How does an antibody grip a site made of β-strands and loops, where charged side chains lie among nonpolar ones? It has to cover the nonpolar surface while supplying partners for the polar groups it takes out of water. The target here is an Hsp20/alpha crystallin family protein from Acidobacteriota.

Target sequence: MARSINRHFQFVGSSKDVRSGQLWYPAADVYQTPDGWVVKVELAGVSAEDVEIEIDGNVLHIAGCRKDRSCSTGVSYQQMEISYSNFEKTLKFPAIIDGAQVEHEFENGLLIIHLHKRS

Starting antibody Fv: VH: QVQLVQSGAEVKKPGSSVKVSCKASGGSDLRGTVSWVRQAPGQGLEYLGYIIPSYDETNYNEKFKGRVTITADKSTSTAYMELSSLRSEDTAVYYCARLDNRIRLNGPPDLVWGQGTMVTVSS VL: DVVMTQSPLSLPVTLGQPASISCRSSQSLVSSFGFTYLNWFQQRPGQSPRRLIYKVSDLDSGVPDRFSGSGSGTDFTLKISRVEAEDVGVYYCMQSLQIISTFGQGTKLEIK

Co-folded model of the target and the binder:
Amino acid sequence: MARSINRHFQFVGSSKDVRSGQLWYPAADVYQTPDGWVVKVELAGVSAEDVEIEIDGNVLHIAGCRKDRSCSTGVSYQQMEISYSNFEKTLKFPAIIDGAQVEHEFENGLLIIHLHKRS
Amino acid sequence: QVQLVQSGAEVKKPGSSVKVSCKASGGSDLRGTVSWVRQAPGQGLEYLGYIIPSYDETNYNEKFKGRVTITADKSTSTAYMELSSLRSEDTAVYYCARLDNRIRLNGPPDLVWGQGTMVTVSS
Amino acid sequence: DVVMTQSPLSLPVTLGQPASISCRSSQSLVSSFGFTYLNWFQQRPGQSPRRLIYKVSDLDSGVPDRFSGSGSGTDFTLKISRVEAEDVGVYYCMQSLQIISTFGQGTKLEIK
């Protein structure tokens, strides 16, 4: 039986892949505007295709995952602190936000969500 | 995956009322915003109003205010549009449409239409 | 009410050729955050409407990239780079900035 080859990346020994299974909770800011709300979520390294939001009453729920795209050969990991796993954020508003038009943009690792009240 | 199934065609007399149903199937809650739109034969689309079922918020086109009532029953995942004091001009196909409040950020919010319900008002 | 005006109302096109539909709104469709709420719908014969384009230029899921949208403020255009037989139907612009949406009159696209 051929011996299996351990990963090249034993920077901290024979570590298990702990990037899966733990949630991380991004920082977020919220401010009110005349037309609604703006939410900024710190999501460096996250693609829009990997994010989902849900609005229910006065609650905005944001969930997704951050994927590690590091090279697996020719490198030696020395320090690994960035969370590459599922994330979520729940924000409660002092008013009902259901029915708002939802727009988003990514800018410099921030997810910016506009909740626009229709007039 | 989500489908909106509307009630069958109706023939009504002027002065009566009609109530059209719109049921979300496929195991989905009736969430987001449910809109009602009509189309008279050979004519364009005309917006009637909407309901947000989870908050029970409604808004109506002023043209129909006083004659249109939009409601929802969350337990059956069904929205209703009732139009009263029917006139021959109300002969149209009536559509429901749902804009989802659960949004993936790689595209616009999902929008699904019912199959339409023909309402004929004739004397 | 925001009035939406389309032109042309009838558009015969040779198969494989481009098509262009204009839509003008009676007031700006731009929100205070700079988003423009102009949508395009397609209705094939005997079918329910289908959204093609959201926010002027964003294609809906499953819409072929031969469809494109452009414009700003009050003037908008839907383009089909190469018309196919399945594109026959009526096309509507719609504003969704106001609480009550309004549609253009529709443009009937036919293969000549």

All structures and outcomes here are computed predictions, not laboratory measurements. Antibody residues are marked HC (heavy chain) or LC (light chain), unmarked residues belong to the target, and numbering is sequential along each chain. Each trial modifies the best design so far, called the incumbent.

## Trial 1

What happens when HC Tyr55 to Val is combined with LC Ser31 to Asn?

Prediction: Predicted affinity rises sharply, and both substitutions are carried forward. In CDR-H2, HC Val55 keeps the tyrosine's contact with target Ile96 using a much smaller nonpolar group. In CDR-L1, LC Asn31 rests against target His116, which the shorter serine only grazes. Either change could account for the gain.

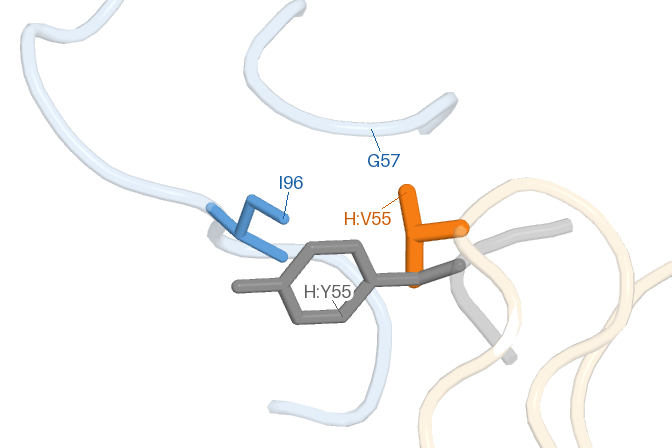
HC Tyr55 to Val is shown near Gly57 and Ile96, with the old side chain gray, the new one orange and target residues blue. Here and below, any dashes link polar atoms that lie close in one sampled model; a bond that most other predictions lack is treated as absent in the text.

## Trial 2

How does the incumbent respond to HC Ile52 to Phe with LC Asn31 to Pro?

Prediction: The pair is predicted to be very harmful and is dropped. In the incumbent, HC Ile52 touches target Asp98 and LC Asn31 touches His116. The variant cannot be placed reliably on the target, so its contacts are unknown. A crowding ring or a proline-constrained loop are only possible causes.

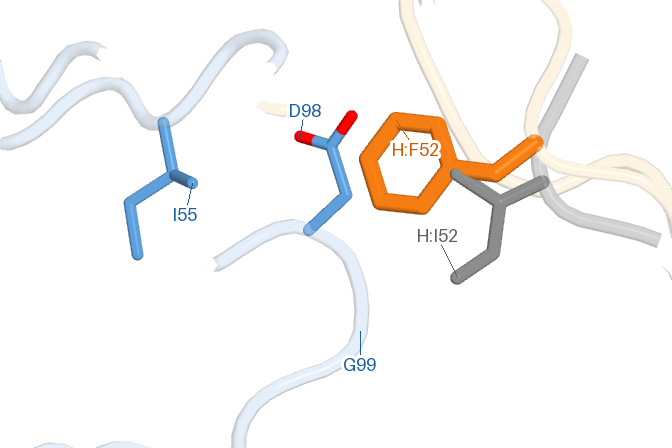
HC Ile52 to Phe is shown with target Ile55, Asp98 and Gly99.

## Trial 3

What follows from HC Val55 to Tyr and LC Gln98 to Glu?

Prediction: Predicted affinity falls steeply, so the incumbent stays. HC Tyr55 spreads beyond Ile96 onto target Asp56 and Gly57, and neighboring HC Ser54 loses its hydrogen bond to Asp98. LC Glu98 makes a backbone hydrogen bond to Arg118, which the glutamine only brushes. Together with trial 1, this suggests that the ring is too bulky here, although neither trial isolates it.

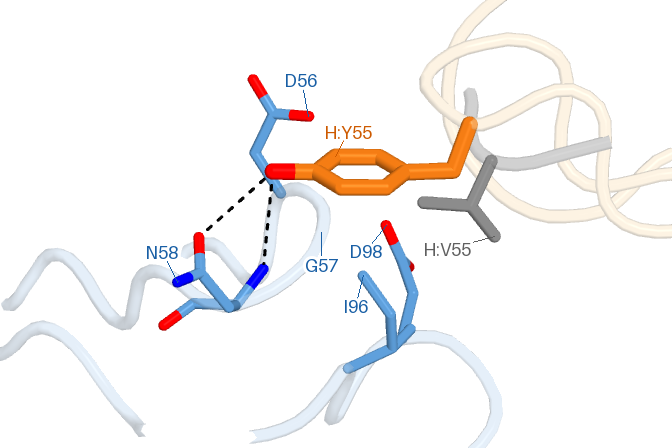
HC Val55 to Tyr appears beside target Asp56, Gly57, Ile96 and Asp98.

## Trial 4

What does LC Ser96 to Asp do on its own?

Prediction: It is predicted to be harmless but no improvement, and is not kept. This CDR-L3 position retains its backbone hydrogen bond to target Gln101 and adds a salt bridge to Arg118. Nearby, LC Ile99 trades a backbone bond with Ser119 for one with Arg118. The new ion pair may merely repay the cost of taking its charges out of water.

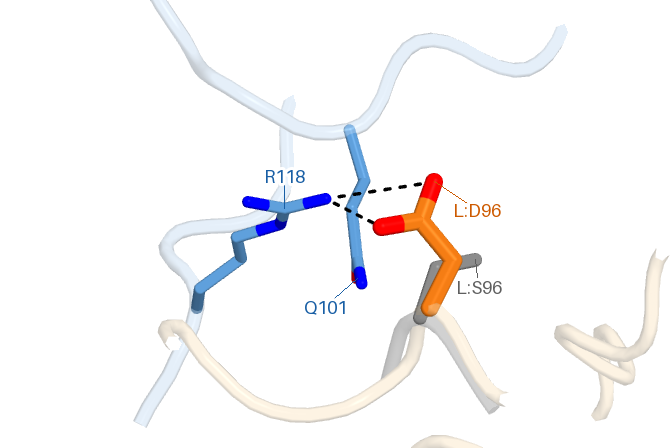
LC Ser96 to Asp is shown with target Gln101 and Arg118.

## Trial 5

How does CDR-H3 fare with HC Leu105 to Tyr and HC Asn106 to Val?

Prediction: These substitutions are predicted to weaken binding and are discarded. HC Leu105 nestles among target Ala48, Val51, Ile53, His104 and Leu111, with its backbone bonded to Val51 and His104. Tyrosine gives all this up and lies against Glu49, previously the partner of HC Asn106. HC Val106 takes over part of the pocket, apparently an incomplete replacement.

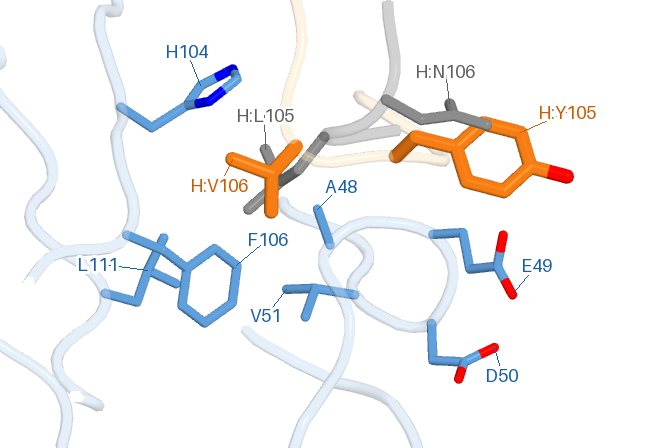
HC Leu105 to Tyr and HC Asn106 to Val appear among target Ala48, Glu49, Val51, His104 and Leu111.

## Trial 6

What is the effect of LC Tyr37 to Gln?

Prediction: Predicted affinity is higher, making this the incumbent. The CDR-L1 tyrosine touches target Gln101 and Glu103 but hydrogen-bonds only to Glu103. Glutamine bonds to both, plausibly because its flexible amide offers separate donor and acceptor groups. Elsewhere, the LC Ser96 backbone gains a bond to Arg118, while LC Ile99 loses its bond to Ser119.

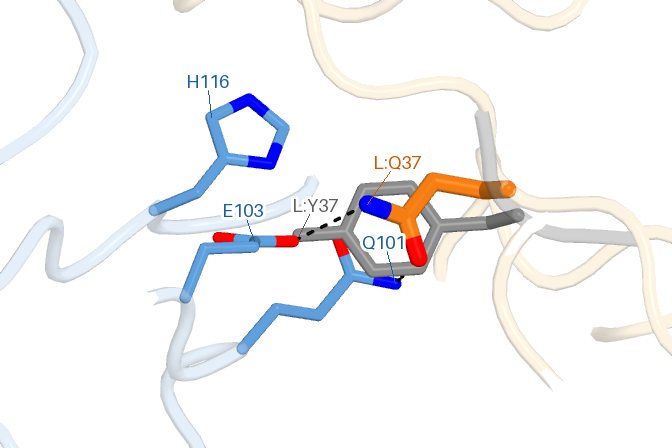
LC Tyr37 to Gln is shown with target Gln101, Glu103 and His116.

## Trial 7

How does LC Ser96 to Lys compare with the incumbent?

Prediction: It comes out behind in the prediction, so serine stays. The backbone bond to target Gln101 survives, but the one to Arg118 gives way to simple contact. A positive charge beside arginine is a likely liability, consistent with aspartate being tolerated here.

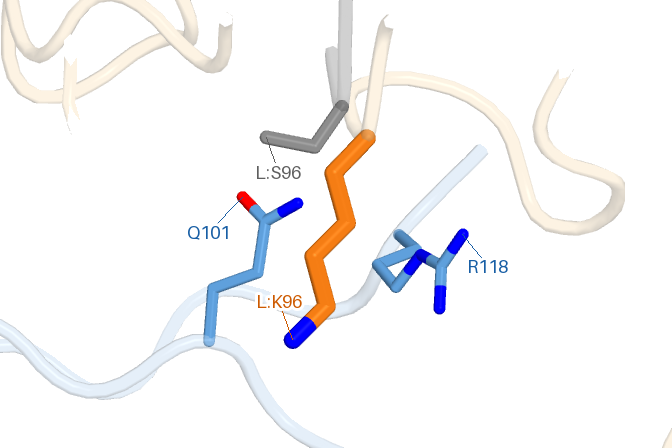
LC Ser96 to Lys appears beside target Gln101 and Arg118.

## Trial 8

What results from combining HC Arg31 to Lys, LC Gln37 to Tyr and LC Ile99 to Lys?

Prediction: Predicted affinity falls, and the incumbent holds. HC Lys31 forms salt bridges to target Glu54 and Asp56, whereas the arginine has no stable partner. LC Tyr37 gives up the hydrogen bond to Gln101, and LC Lys99 gains Arg118 contact and a backbone bond to Ser119. Meanwhile, HC Arg102 loses its Glu54 salt bridge and HC Ile103 its packing against Ile53, suggesting that HC Lys31 competes with CDR-H3.

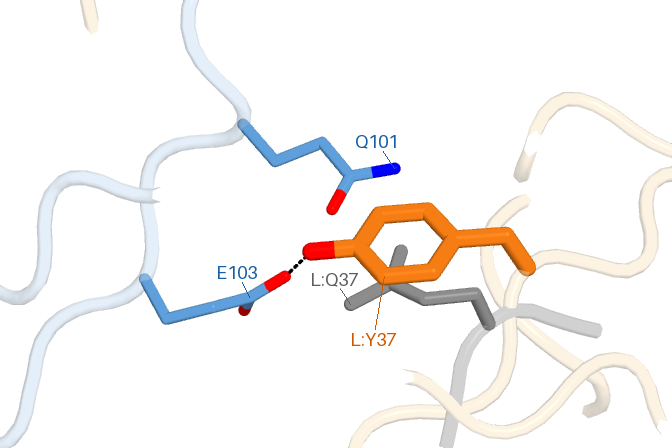
LC Gln37 to Tyr is shown with target Gln101 and Glu103.

## Trial 9

What if HC Gly107 to Glu accompanies LC Gln37 to Tyr and LC Ile99 to Lys?

Prediction: This set is predicted to strengthen binding, and all three substitutions enter the incumbent. LC Tyr37 again bonds to target Glu103 and LC Lys99 to the Ser119 backbone. This time HC Arg102 keeps its salt bridge, and HC Asn101 gains packing against Ile55 and a hydrogen bond to Asp98. HC Glu107 replaces a glycine that skims His104, yet has no lasting contact itself. The contrast with trial 8 hints at an indirect effect, perhaps on loop shape.

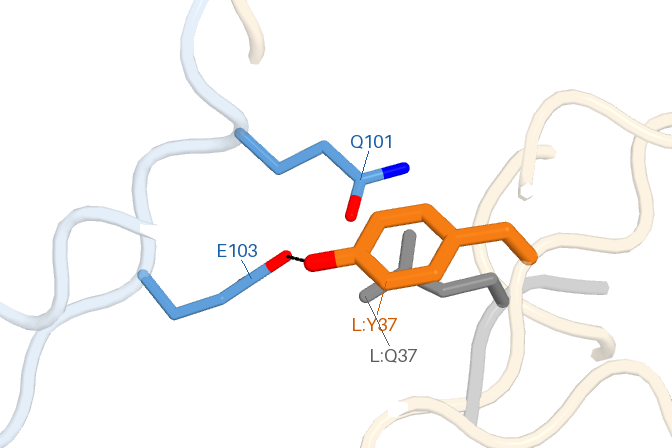
LC Gln37 to Tyr appears beside target Gln101 and Glu103.

## Trial 10

Do the isomer swaps HC Ile52 to Leu and HC Ile103 to Leu matter?

Prediction: Predicted affinity is essentially unchanged, and the isoleucines stay. HC Leu52 keeps the contact with target Asp98 and adds Gly99. HC Leu103 loses Val102 but preserves both packing and backbone pairing with Ile53. Similar size and nonpolar character seem sufficient.

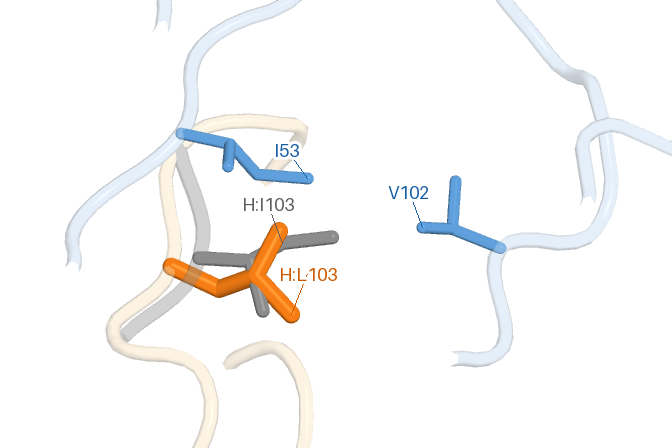
HC Ile103 to Leu is shown with target Ile53 and Val102.

## Trial 11

How do HC Ser54 to Gln, LC Ser32 to Arg and LC Phe35 to Lys fare together?

Prediction: The combination is predicted to be harmful and is set aside. HC Gln54 bonds to target Asp56 instead of Asp98, LC Arg32 turns a hydrogen bond with Asp35 into a salt bridge, and LC Lys35 keeps Glu103 contact but loses His114. HC Asn101 and HC Arg102 also lose their bonds to Asp98 and Glu54, respectively. The losses appear to outweigh the gains, with no single substitution identifiable as the cause.

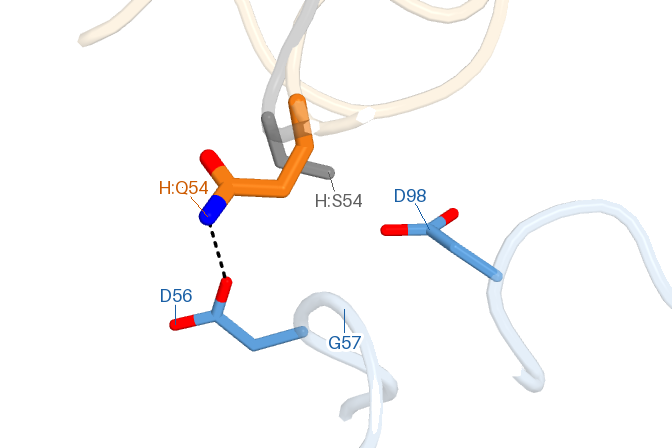
HC Ser54 to Gln appears near target Asp56, Gly57 and Asp98.

## Trial 12

What happens with HC Tyr50 to Trp and HC Leu105 to Trp?

Prediction: Predicted affinity is far lower, and neither is kept. HC Trp50 loses only a marginal contact with target Arg118. HC Trp105 reaches Glu105 and Phe106 but abandons Val51, Ile53, Leu111 and both backbone bonds. An indole too large for the pocket is the likelier explanation.

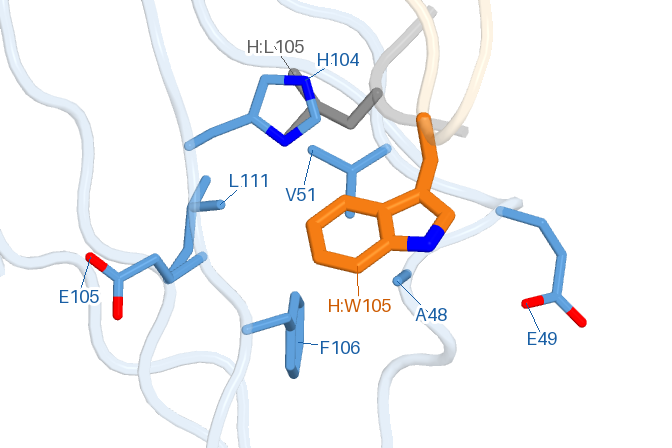
HC Leu105 to Trp is shown among target Ala48, Val51, His104, Glu105, Phe106 and Leu111.

## Trial 13

What comes of HC Asn106 to Gly with LC Lys99 to Ile?

Prediction: The variant comes out about level in the prediction, leaving the incumbent in place. HC Gly106 sheds nearly all of the asparagine's contact with target Ala48 and Glu49. LC Ile99 still touches Ser119 but lacks the backbone bond and the Arg118 contact. Unless opposing effects cancel, these contacts contribute little.

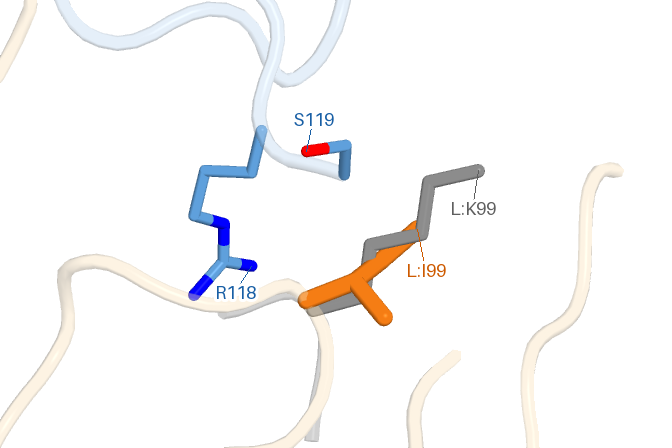
LC Lys99 to Ile appears beside target Arg118 and Ser119.

## Trial 14

What is the combined effect of HC Val55 to Thr, HC Asp110 to Lys and LC Lys99 to Asp?

Prediction: They are predicted to weaken binding and are not adopted. HC Thr55 still meets target Ile96, though with a more polar group, and HC position 110 has no steady contact before or after. LC Asp99 gains a salt bridge to Arg118 but releases Ser119. HC Asn101 loses its Ile55 packing and Asp98 bond, so a disturbed CDR-H3 may contribute.

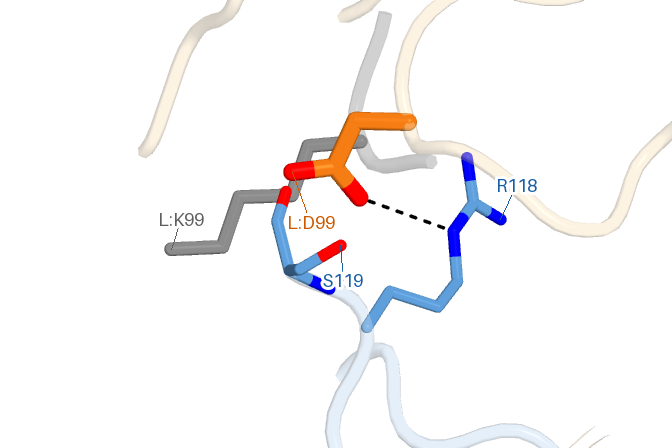
LC Lys99 to Asp is shown with target Arg118 and Ser119.

## Trial 15

How does CDR-L1 take LC Phe33 to Leu?

Prediction: Predicted affinity holds about steady, and phenylalanine stays. Leucine keeps target His114 and His116 but no longer reaches Thr33 or Val38. New hydrogen bonds to Gln101 from LC Asn31 and the LC Leu97 backbone may compensate. An aromatic ring seems optional here.

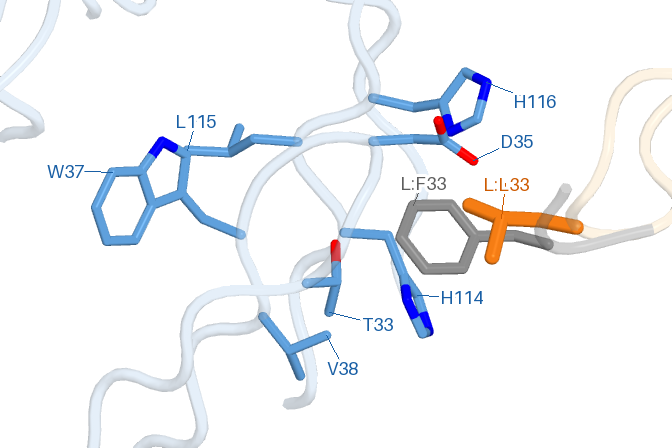
LC Phe33 to Leu appears among target Thr33, Val38, His114 and His116.

## Trial 16

What does HC Leu105 to His do alone?

Prediction: It is predicted to weaken binding greatly, so leucine stays. Histidine leaves the pocket, loses the backbone bonds to target Val51 and His104, and bonds to the Glu49 backbone instead. HC Asn106 also loses its contacts. A polar ring apparently cannot replace leucine in this largely nonpolar recess, which supports the reading of trials 5 and 12.

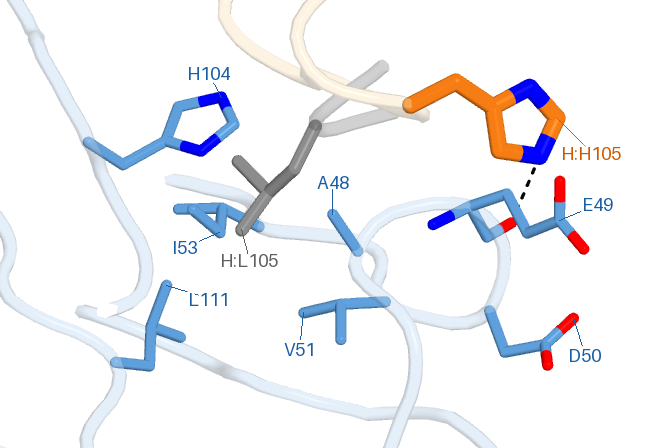
HC Leu105 to His is shown with target Ala48, Glu49, Val51, Ile53, His104 and Leu111.

## What the target wants

The best design overall comes from trial 9: VH: QVQLVQSGAEVKKPGSSVKVSCKASGGSDLRGTVSWVRQAPGQGLEYLGYIIPSVDETNYNEKFKGRVTITADKSTSTAYMELSSLRSEDTAVYYCARLDNRIRLNEPPDLVWGQGTMVTVSS VL: DVVMTQSPLSLPVTLGQPASISCRSSQSLVNSFGFTYLNWFQQRPGQSPRRLIYKVSDLDSGVPDRFSGSGSGTDFTLKISRVEAEDVGVYYCMQSLQKISTFGQGTKLEIK

Its predicted affinity is far higher than that of the start, from which it differs by HC Tyr55 to Val, HC Gly107 to Glu, LC Ser31 to Asn and LC Ile99 to Lys.

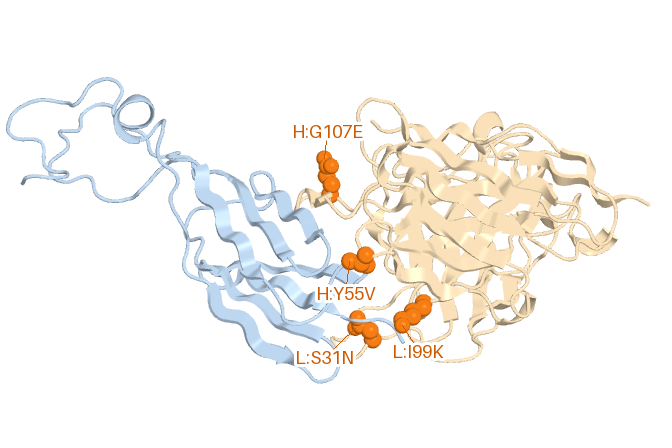
The final complex shows the target in pale blue, the binder in pale orange and side chains that differ from the start as orange spheres.

The predictions favor a CDR-H3 that pairs with the target's strand, backbone to backbone, through HC Asn101, Ile103 and Leu105. The clearest preference is for leucine at HC 105, where every variant carrying a ring falls behind. HC 103 accepts either isoleucine or leucine, and HC Arg102 supplies a positive partner for target Glu54.

Around this core, the predictions favor compact HC Val55 against Ile96 together with LC Asn31 against His116, and an aliphatic residue at HC 52. LC 33 accepts phenylalanine or leucine over the target's histidines, while LC 37 suits a hydrogen-bonding glutamine or tyrosine facing Gln101 and Glu103.

They disfavor lysine at LC 96 and, less certainly, aromatic bulk at HC 52 and HC 55. No variant that adds a salt bridge comes out ahead, so preserving the strand pairing and the leucine pocket appears to matter more than adding charge pairs.